# Variants of a minibinder against a Lactiplantibacillus immunity protein

The starting design was a helical minibinder of 64 residues, modelled against a bacteriocin immunity protein from Lactiplantibacillus. All structures and outcomes here were predicted rather than measured, and real binding may differ.

Target sequence: MLKNENAITLTTAIDVAYNDPAVQAVPELVQLLLKAAQALDCVADHHQVASQLNHDLATWGRAHTSGPAALDALYLATLKDSTGLAYQMPYQQA

Starting design: SVDYKKIAKELMKKTRGVESDEEVKNIVVDVLEKENKKMPGKFWNMMEILDIFLIEYEKAKAAQ

Predicted starting complex, target first:
């Protein structure tokens, strides 16, 4: 269990999304969530993890016009915990 | 169809005079959450609104 109280909201949002059956059906999303959870275990600054996960979710969402509804809450939680308002510009296609 | 520009302009109004980027972010999250409840499962709508807002927000900050 993480002792960093500032990361509790982010960790909870990741856990909720990870346990969502629709998310489990999408390997790319499972990998994004595992990457974020591992990063939280390895770094003290959860804001960097939130920023990266928010960016990864946005990248995934631009490539997919539909997805699990559980991503809504995760996107909002990662945005709230991200560093300021900075994120990568939208990228519609390769 | 979601009117991204209208919502972004609403965000500009709500964030006018707010000095903290963290408070601005909280206002943005609140508005995006409310808009998302109208069309669940389409979080990219929130991305589009945010993109437009950030362009206008940065312009407004540069003018201060």
């Amino acid at each position: 269990m993480l002792k960093n109280e500032n990361a509790i909201t982010l960790t909870t949002a990741i856990d909720v999304a990870y346990n969502d059956p629709a998310v489990q059906a999408v390997p790319e999303l499972v990998q994004l969530l595992l990457k974020a959870a591992q990063a939280l275990d390895c770094v003290a600054d959860h804001h960097q993890v939130a920023s990266q996960l928010n960016h990864d979710l946005a990248t995934w969402g631009r490539a997919h016009t539909s997805g699990p509804a559980a991503l809504d809450a995760l996107y909002l939680a990662t945005l709230k915990d991200s560093t300021g308002l900075a994120y990568q510009m939208p990228y519609q296609q390769a | 169809s979601v009117d991204y520009k209208k919502i972004a302009k609403e965000l500009m109004k709500k964030t006018r005079g707010v000095e903290s980027d963290e408070e601005v972010k909280n206002i943005v999250v609140d508005v995006l959450e409310k808009e998302n409840k109208k069309m669940p499962g389409k979080f990219w709508n929130m991305m589009e609104i945010l993109d437009i807002f950030l362009i206008e927000y940065e312009k407004a900050k540069a003018a201060q």

The binder met the target with its second and third helices and the loop between them. From helix 2, Lys25 hydrogen-bonded to the target backbone, while Val29 and Glu33 rested against target Leu79 and Leu76, respectively. Binder Asn36 and the backbone of loop residue Gly41 hydrogen-bonded to target Asp72. On helix 3, Phe43, Met46, Met47 and Leu50 covered a largely nonpolar surface around target Tyr75, and binder Asp51 formed a salt bridge with target Arg62. This design was the first baseline.

## 1. L54P

Proline replaced Leu54, which lay against target Leu85 from helix 3. The result was a predicted loss. Pro54 made no lasting target contact, and although binder Trp44 gained contacts with target Trp60 and Gly61, binder Asn36 lost its hydrogen bond. Proline lacks a backbone NH, so it probably disturbed the helix as well as removing a nonpolar contact.

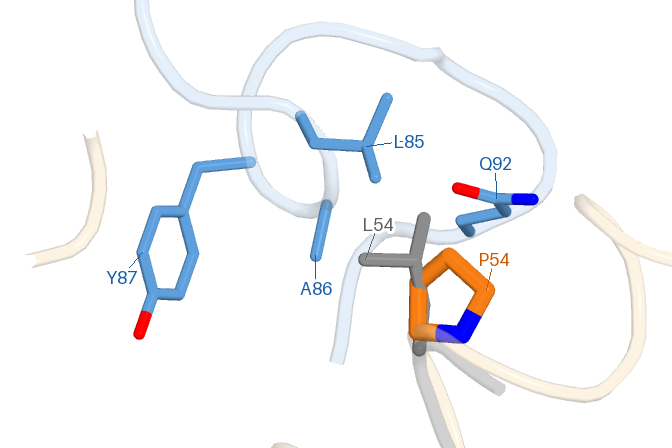
L54P near target Leu85 and Ala86, with the old side chain gray, the new one orange and target residues blue. These views use one predicted model apiece and draw its polar contacts as dashes; the text goes by what most predictions agree on, which may be fewer bonds.

## 2. P40A and F43N

Loop residue Pro40 had only grazed target Asp72, whereas binder Phe43 sat among target Leu57, Gly61, Leu71, Asp72 and Tyr75. Replacing them with alanine and asparagine gave a predicted loss. The binder shifted, Ala40 had no stable contact, and Asn43 merely brushed target Ser66, Gly67 and Ala69. The hydrogen bonds to target Asp72 also disappeared. A polar amide likely suited the nonpolar site poorly, though the loop replacement may have contributed.

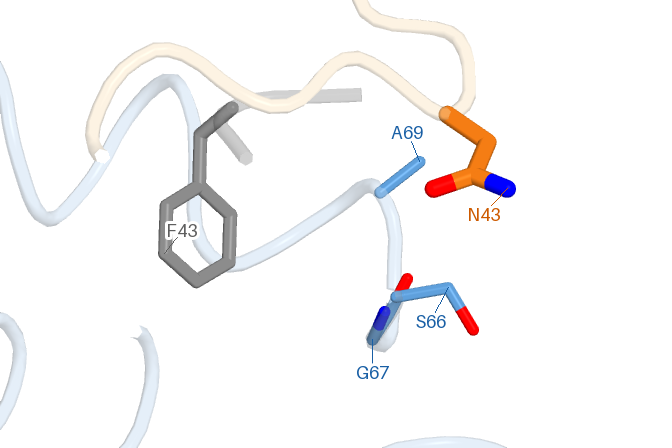
F43N near target Ser66, Gly67 and Ala69, with the old binder laid onto the new pose.

## 3. K25R and L50A

Binder Lys25 had hydrogen-bonded to the backbone of target Lys80 and Ser82 and leaned on target Leu85, while binder Leu50 touched target Leu79. This mutant suffered a large predicted loss. It could not be placed reliably on the target, so there were no new contacts to interpret. Arginine may have fitted the backbone site badly, alanine may have left a gap, or both.

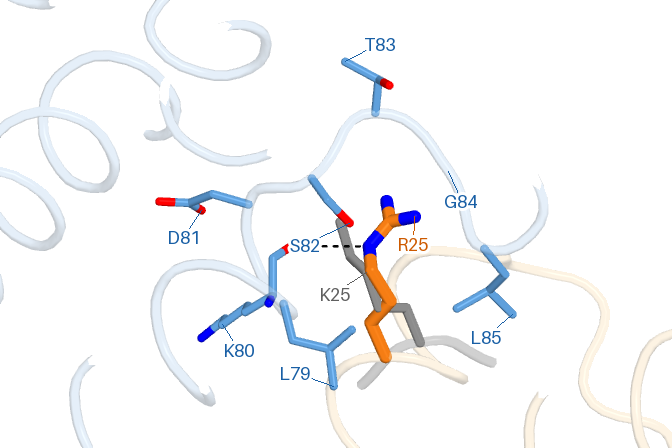
K25R with the target stretch from Leu79 to Leu85.

## 4. K42Y

Tyrosine took the place of Lys42, a loop residue in marginal contact with target Asp72. The prediction was essentially unchanged, and the baseline stayed. The Tyr42 backbone hydrogen-bonded to target Asp72, and binder Trp44 gained bonds to the backbone of target Gly61 and His64. Loss of the bond from binder Asn36 may have offset these additions.

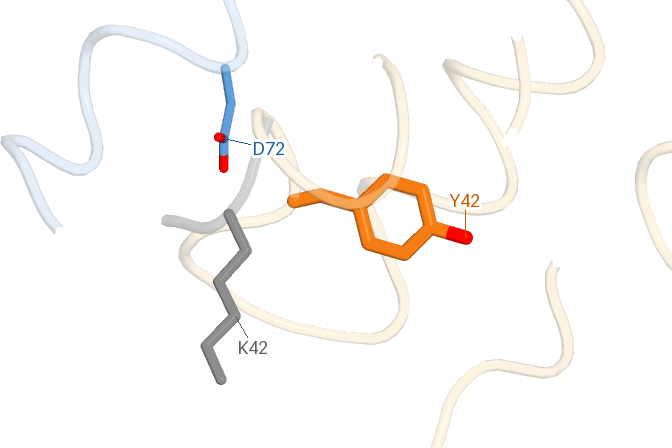
K42Y beside target Asp72.

## 5. K25E and E33M

This mutant reversed the charge of Lys25, which bonded to the backbone of target Lys80 and Ser82, and put methionine at Glu33, beside target Leu76. A predicted loss followed. Met33 kept the leucine contact, but Glu25 only skimmed the target. A carboxylate cannot donate hydrogen bonds to backbone carbonyls, which made K25E the likelier cause, although it was not tested alone.

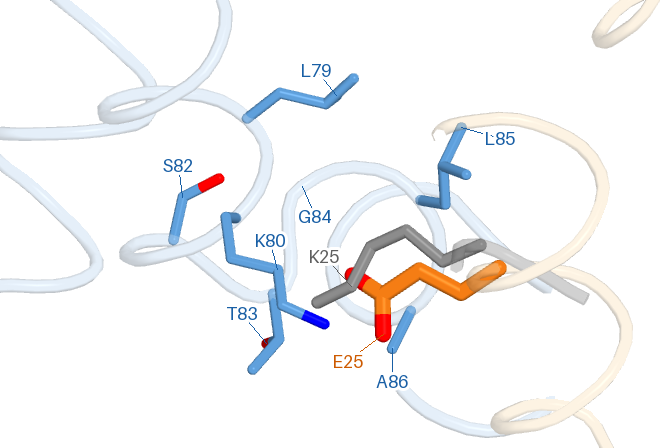
K25E near target Lys80, Ser82 and Leu85.

## 6. K25D and L54F

Aspartate replaced the backbone-bonding Lys25, and phenylalanine replaced Leu54; both old residues had touched target Leu85. The pair produced a predicted loss. Phe54 still met target Leu85, while Asp25 hardly reached it or target Ser82. The missing lysine bonds again offered a plausible reason, without excluding a cost from the bulkier ring.

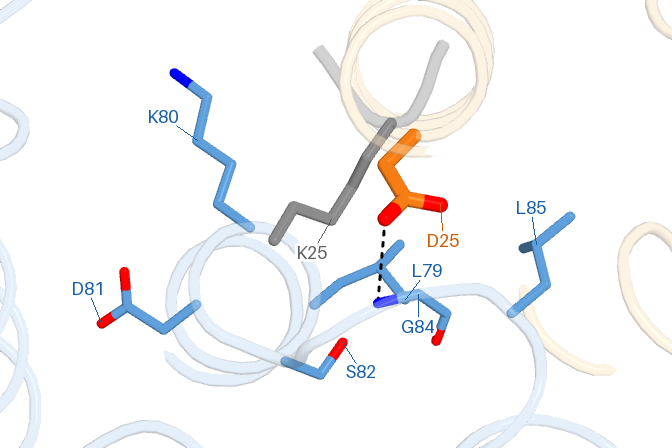
K25D near target Lys80, Ser82 and Leu85.

## 7. F43M

Phe43, at the start of helix 3, had contacted target Leu57, Gly61, Leu71, Asp72 and Tyr75. Methionine there brought a predicted gain, and the mutant became the baseline. Met43 settled against target Leu71 and Tyr75, binder Lys42 reached target Ser66, and binder Met46 reached target Asp72. A flexible nonpolar chain may have let its neighbors seat more comfortably than the rigid ring had.

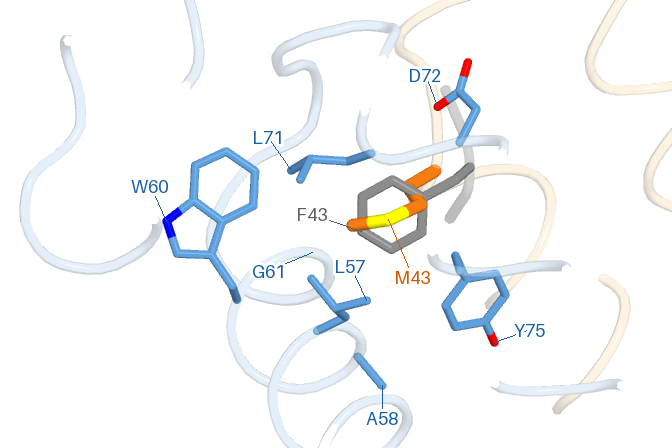
F43M among target Leu57, Leu71, Asp72 and Tyr75.

## 8. W44F and D51E

On helix 3, Trp44 had rested on target Thr65, and Asp51 had paired with target Arg62. These conservative replacements together yielded a predicted gain, and both were carried forward. Phe44 touched target Arg62 as well as Thr65, and Glu51 kept the salt bridge. The smaller ring and longer acid may have accommodated the arginine better, but this mutant could not separate their effects.

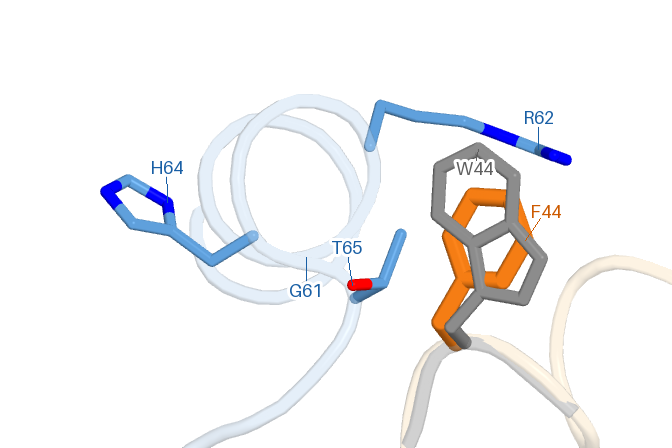
W44F near target Arg62 and Thr65.

## 9. F44W

Binder Phe44, lying against target Arg62 and Thr65, was returned to tryptophan while Glu51 remained. This came out as a predicted loss, so phenylalanine was kept. Trp44 touched the same target residues, leaving the difference unexplained by contacts. The comparison did show that the smaller ring was preferred in this background.

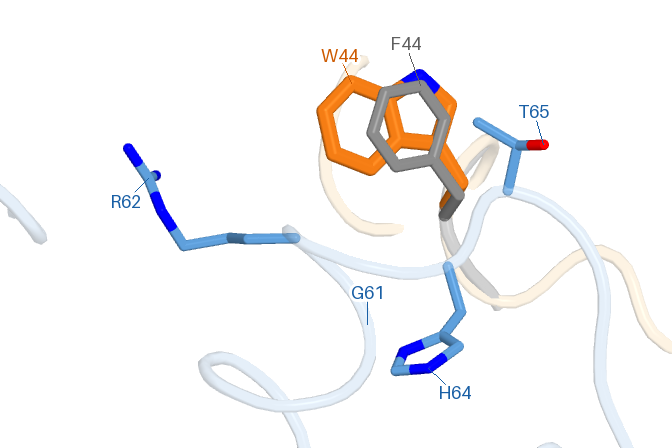
F44W near target Gly61, Arg62, His64 and Thr65.

## 10. L50K

Lysine was introduced at Leu50, the helix 3 neighbor of target Leu79. Neither a gain nor a loss was predicted, and leucine stayed. Lys50 lay along target Leu79 and Leu85 and hydrogen-bonded to target Asn54. Its hydrocarbon stem apparently stood in for leucine while its charged tip found a polar partner.

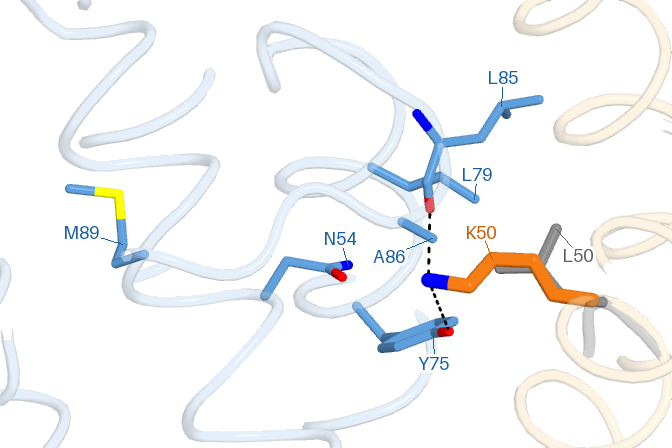
L50K with target Asn54, Leu79 and Leu85.

## 11. V24I

Val24 on helix 2, which touched target Leu85, was lengthened to isoleucine. The mutant was predicted to be level with the baseline and was set aside. Ile24 made the same contact, suggesting that the extra carbon found little more to cover.

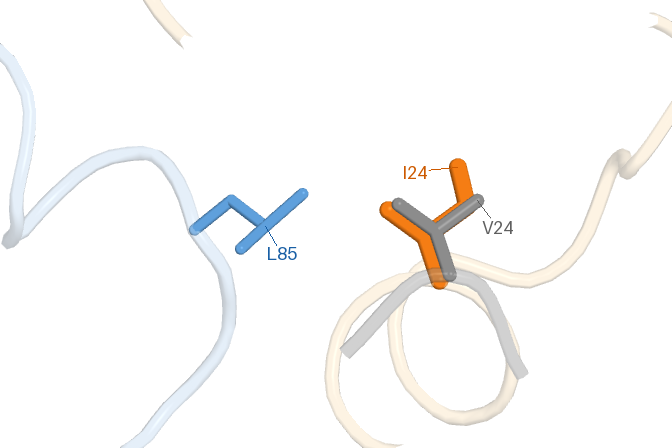
V24I beside target Leu85.

## 12. E48Q and I55S

In the baseline, binder Glu48 formed a salt bridge with target Arg62, and Ile55, also on helix 3, had no persistent target contact. Replacing both made no appreciable predicted difference, and neither replacement was kept. Gln48 and Ser55 did not engage the target. The salt bridge seemed dispensable, perhaps because binder Glu51 already paired with that arginine.

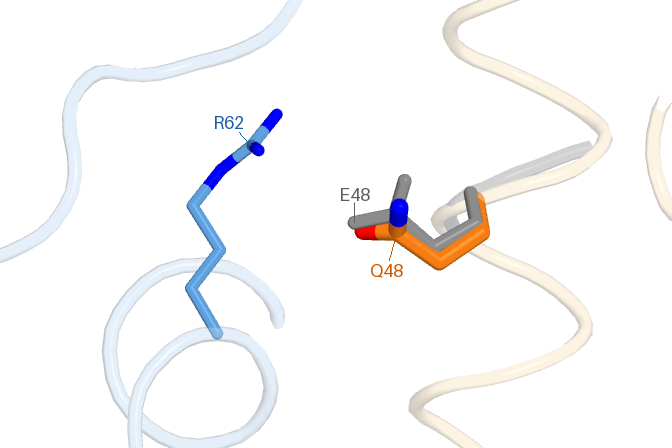
E48Q beside target Arg62.

## 13. G41F and E51N

The backbone of loop residue Gly41 had hydrogen-bonded to target Gly67 and Asp72, and binder Glu51 had paired with target Arg62. The predicted outcome was neutral, leaving the baseline in place. Phe41 only brushed target Asp72, while Asn51 traded the salt bridge for contact with target Tyr91, including a bond to its backbone. Binder Glu33 gained a salt bridge to target Lys80 as binder Asn36 left target Asp72. These exchanges may have roughly cancelled.

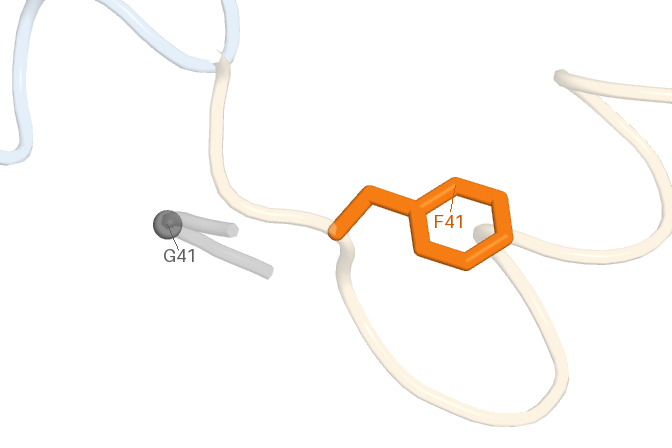
G41F with the old binder laid onto the new pose and no target residue close enough to draw.

## 14. G41L

Leucine alone replaced Gly41, whose backbone bonded to target Gly67 and Asp72. A predicted gain made this mutant the baseline. Leu41 itself scarcely touched target Asp72, binder Asn36 lost its hold there, and binder Phe44 left target Arg62. At the far end of helix 2, however, Asp21 gained contacts with target Gly84 and Leu85, including a bond to the latter's backbone. The benefit was probably indirect, with a less flexible loop altering how the helices sat.

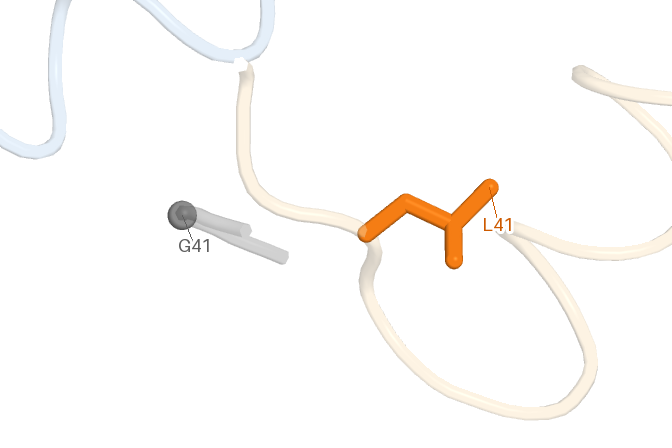
G41L with the old binder superimposed on the new pose and no target residue near enough to show.

## 15. L50W

Binder Leu50, now against target Tyr75 and Leu79, was enlarged to tryptophan. The prediction showed a loss, and the replacement was dropped. Trp50 touched target Leu79, Leu85 and Gln88 but not Tyr75, and binder Asp21 lost its bonds to the backbone of target Leu85 and Ala86. Since slender lysine had been tolerated here, the ring's bulk was the likely problem.

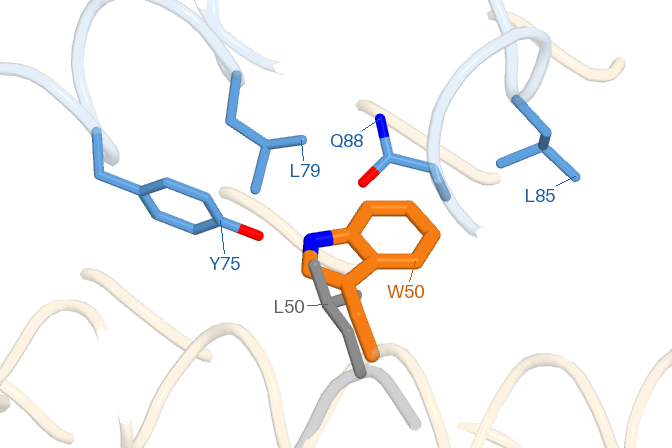
L50W among target Tyr75, Leu79, Leu85 and Gln88.

## 16. Y4P and F44W

Tyr4 on helix 1 had no regular target contact, while binder Phe44 now touched target Gly61, Thr65 and Ser66. Together the replacements gave a predicted gain and entered the baseline. Pro4 stayed clear of the target. Trp44 extended the ring's contacts to target Trp60 and Gly67 and hydrogen-bonded to the backbone of target Gly61 and His64.

Tryptophan offers a ring NH that phenylalanine lacks, yet the same replacement had been a predicted loss in mutant 9. The intervening G41L may have repositioned the ring so that it could use this donor. An effect of Pro4 near the start of its helix could not be excluded.

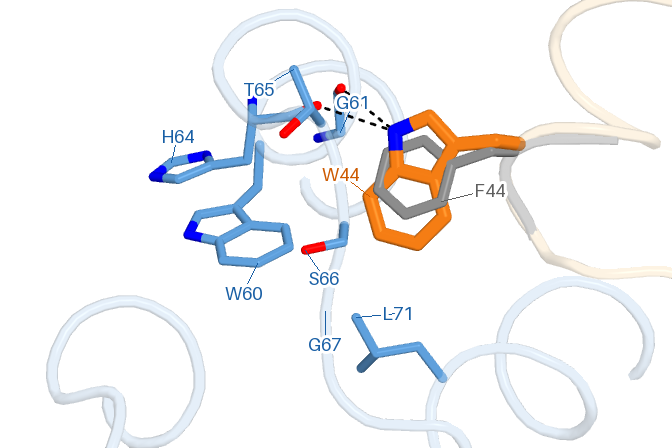
F44W with target Trp60, Gly61 and the loop from His64 to Gly67.

## 17. D21L

Binder Asp21 had touched target Gly84 and bonded to the backbone of target Leu85 and Ala86. Leucine left the prediction about where it was and was not adopted. Leu21 made only glancing contact with target Leu85 and Gln88. The contacts did not explain this tolerance, which cast doubt on Asp21 as the source of the gain in mutant 14.

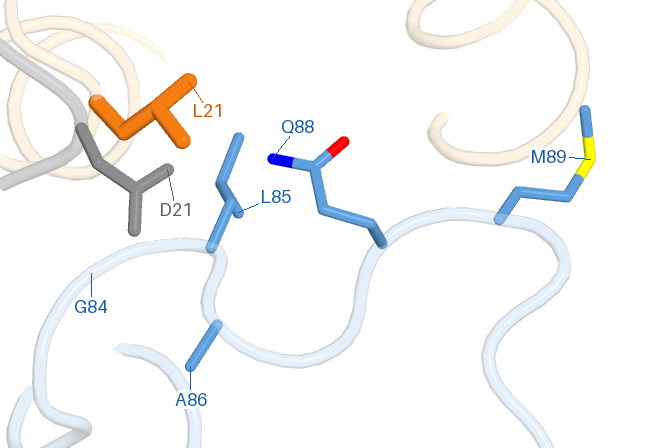
D21L near target Gly84, Leu85, Ala86 and Gln88.

## 18. E33Q

Glutamine removed the charge of binder Glu33, which lay against target Leu76 and formed a salt bridge with target Lys80. No clear predicted change resulted, so glutamate remained. Gln33 was only loosely in touch with either residue. The salt bridge probably added little, as is common when water competes for charged groups.

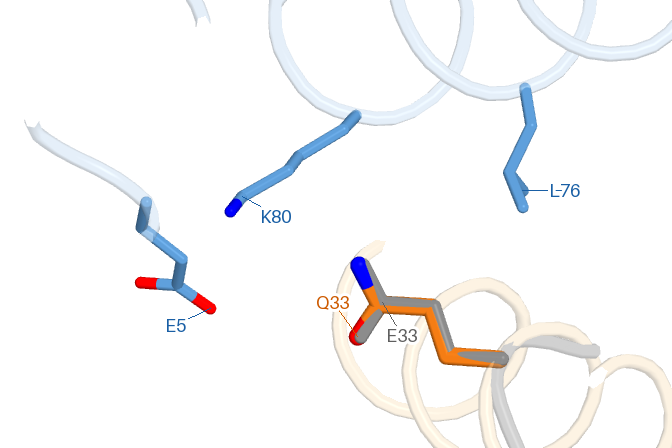
E33Q near target Leu76 and Lys80.

## 19. V28A and L32F

On helix 2, Val28 had lightly touched target Leu79 and Leu85, and Leu32 had rested on target Leu76. The mutant roughly matched the baseline in the prediction and was not retained. Ala28 fell out of contact, while Phe32 spanned target Leu76 and Leu79. Binder Met46 and Leu50 lost contact with target Asp72 and Tyr75, respectively, so packing seemed to have been redistributed without net benefit.

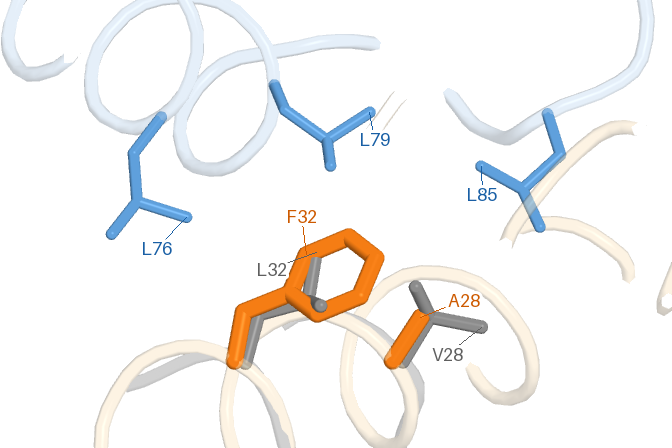
L32F and V28A near target Leu76, Leu79 and Leu85.

## The resulting design

The best design overall was mutant 16: SVDPKKIAKELMKKTRGVESDEEVKNIVVDVLEKENKKMPLKMWNMMEILEIFLIEYEKAKAAQ

It carried Y4P, G41L, F43M and D51E, with position 44 back at its original tryptophan. It showed a large predicted gain over the start, and its interface was modelled with confidence.

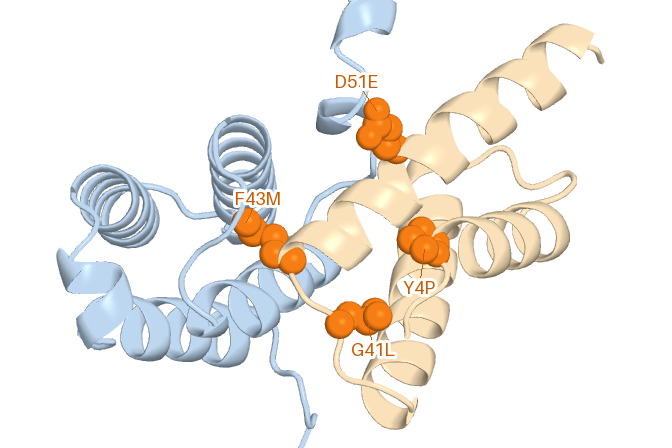
The whole final complex, with the target pale blue, the binder pale orange and side chains that differ from the start as orange spheres.

## What the predictions favored

The predictions favored a nonpolar binder face over target Leu57, Leu71, Tyr75, Leu76, Leu79 and Leu85. Binder Val29 and Leu32 supplied it from helix 2, and Met43, Met46, Met47, Leu50 and Leu54 from helix 3. Flexible methionine was preferred to phenylalanine at position 43, and position 50 suited leucine or a similarly slender chain.

Around that face, binder position 25 appeared to need lysine's hydrogen bonds to the backbone of target Lys80 and Ser82. Every mutant without it was a predicted loss, although each carried a second replacement. Leucine was favored over glycine at binder position 41. The preferred aromatic at position 44 depended on context: phenylalanine with Gly41, and tryptophan, bonded to the target backbone, alongside Leu41 and Pro4. Individual acidic side chains at binder positions 21, 33, 48 and 51 seemed less important.

The predictions argued against proline at position 54 within helix 3 and tryptophan at position 50. With less certainty, because the replacements came in pairs, they also disfavored asparagine at 43, alanine at 50, and an acid or arginine at 25.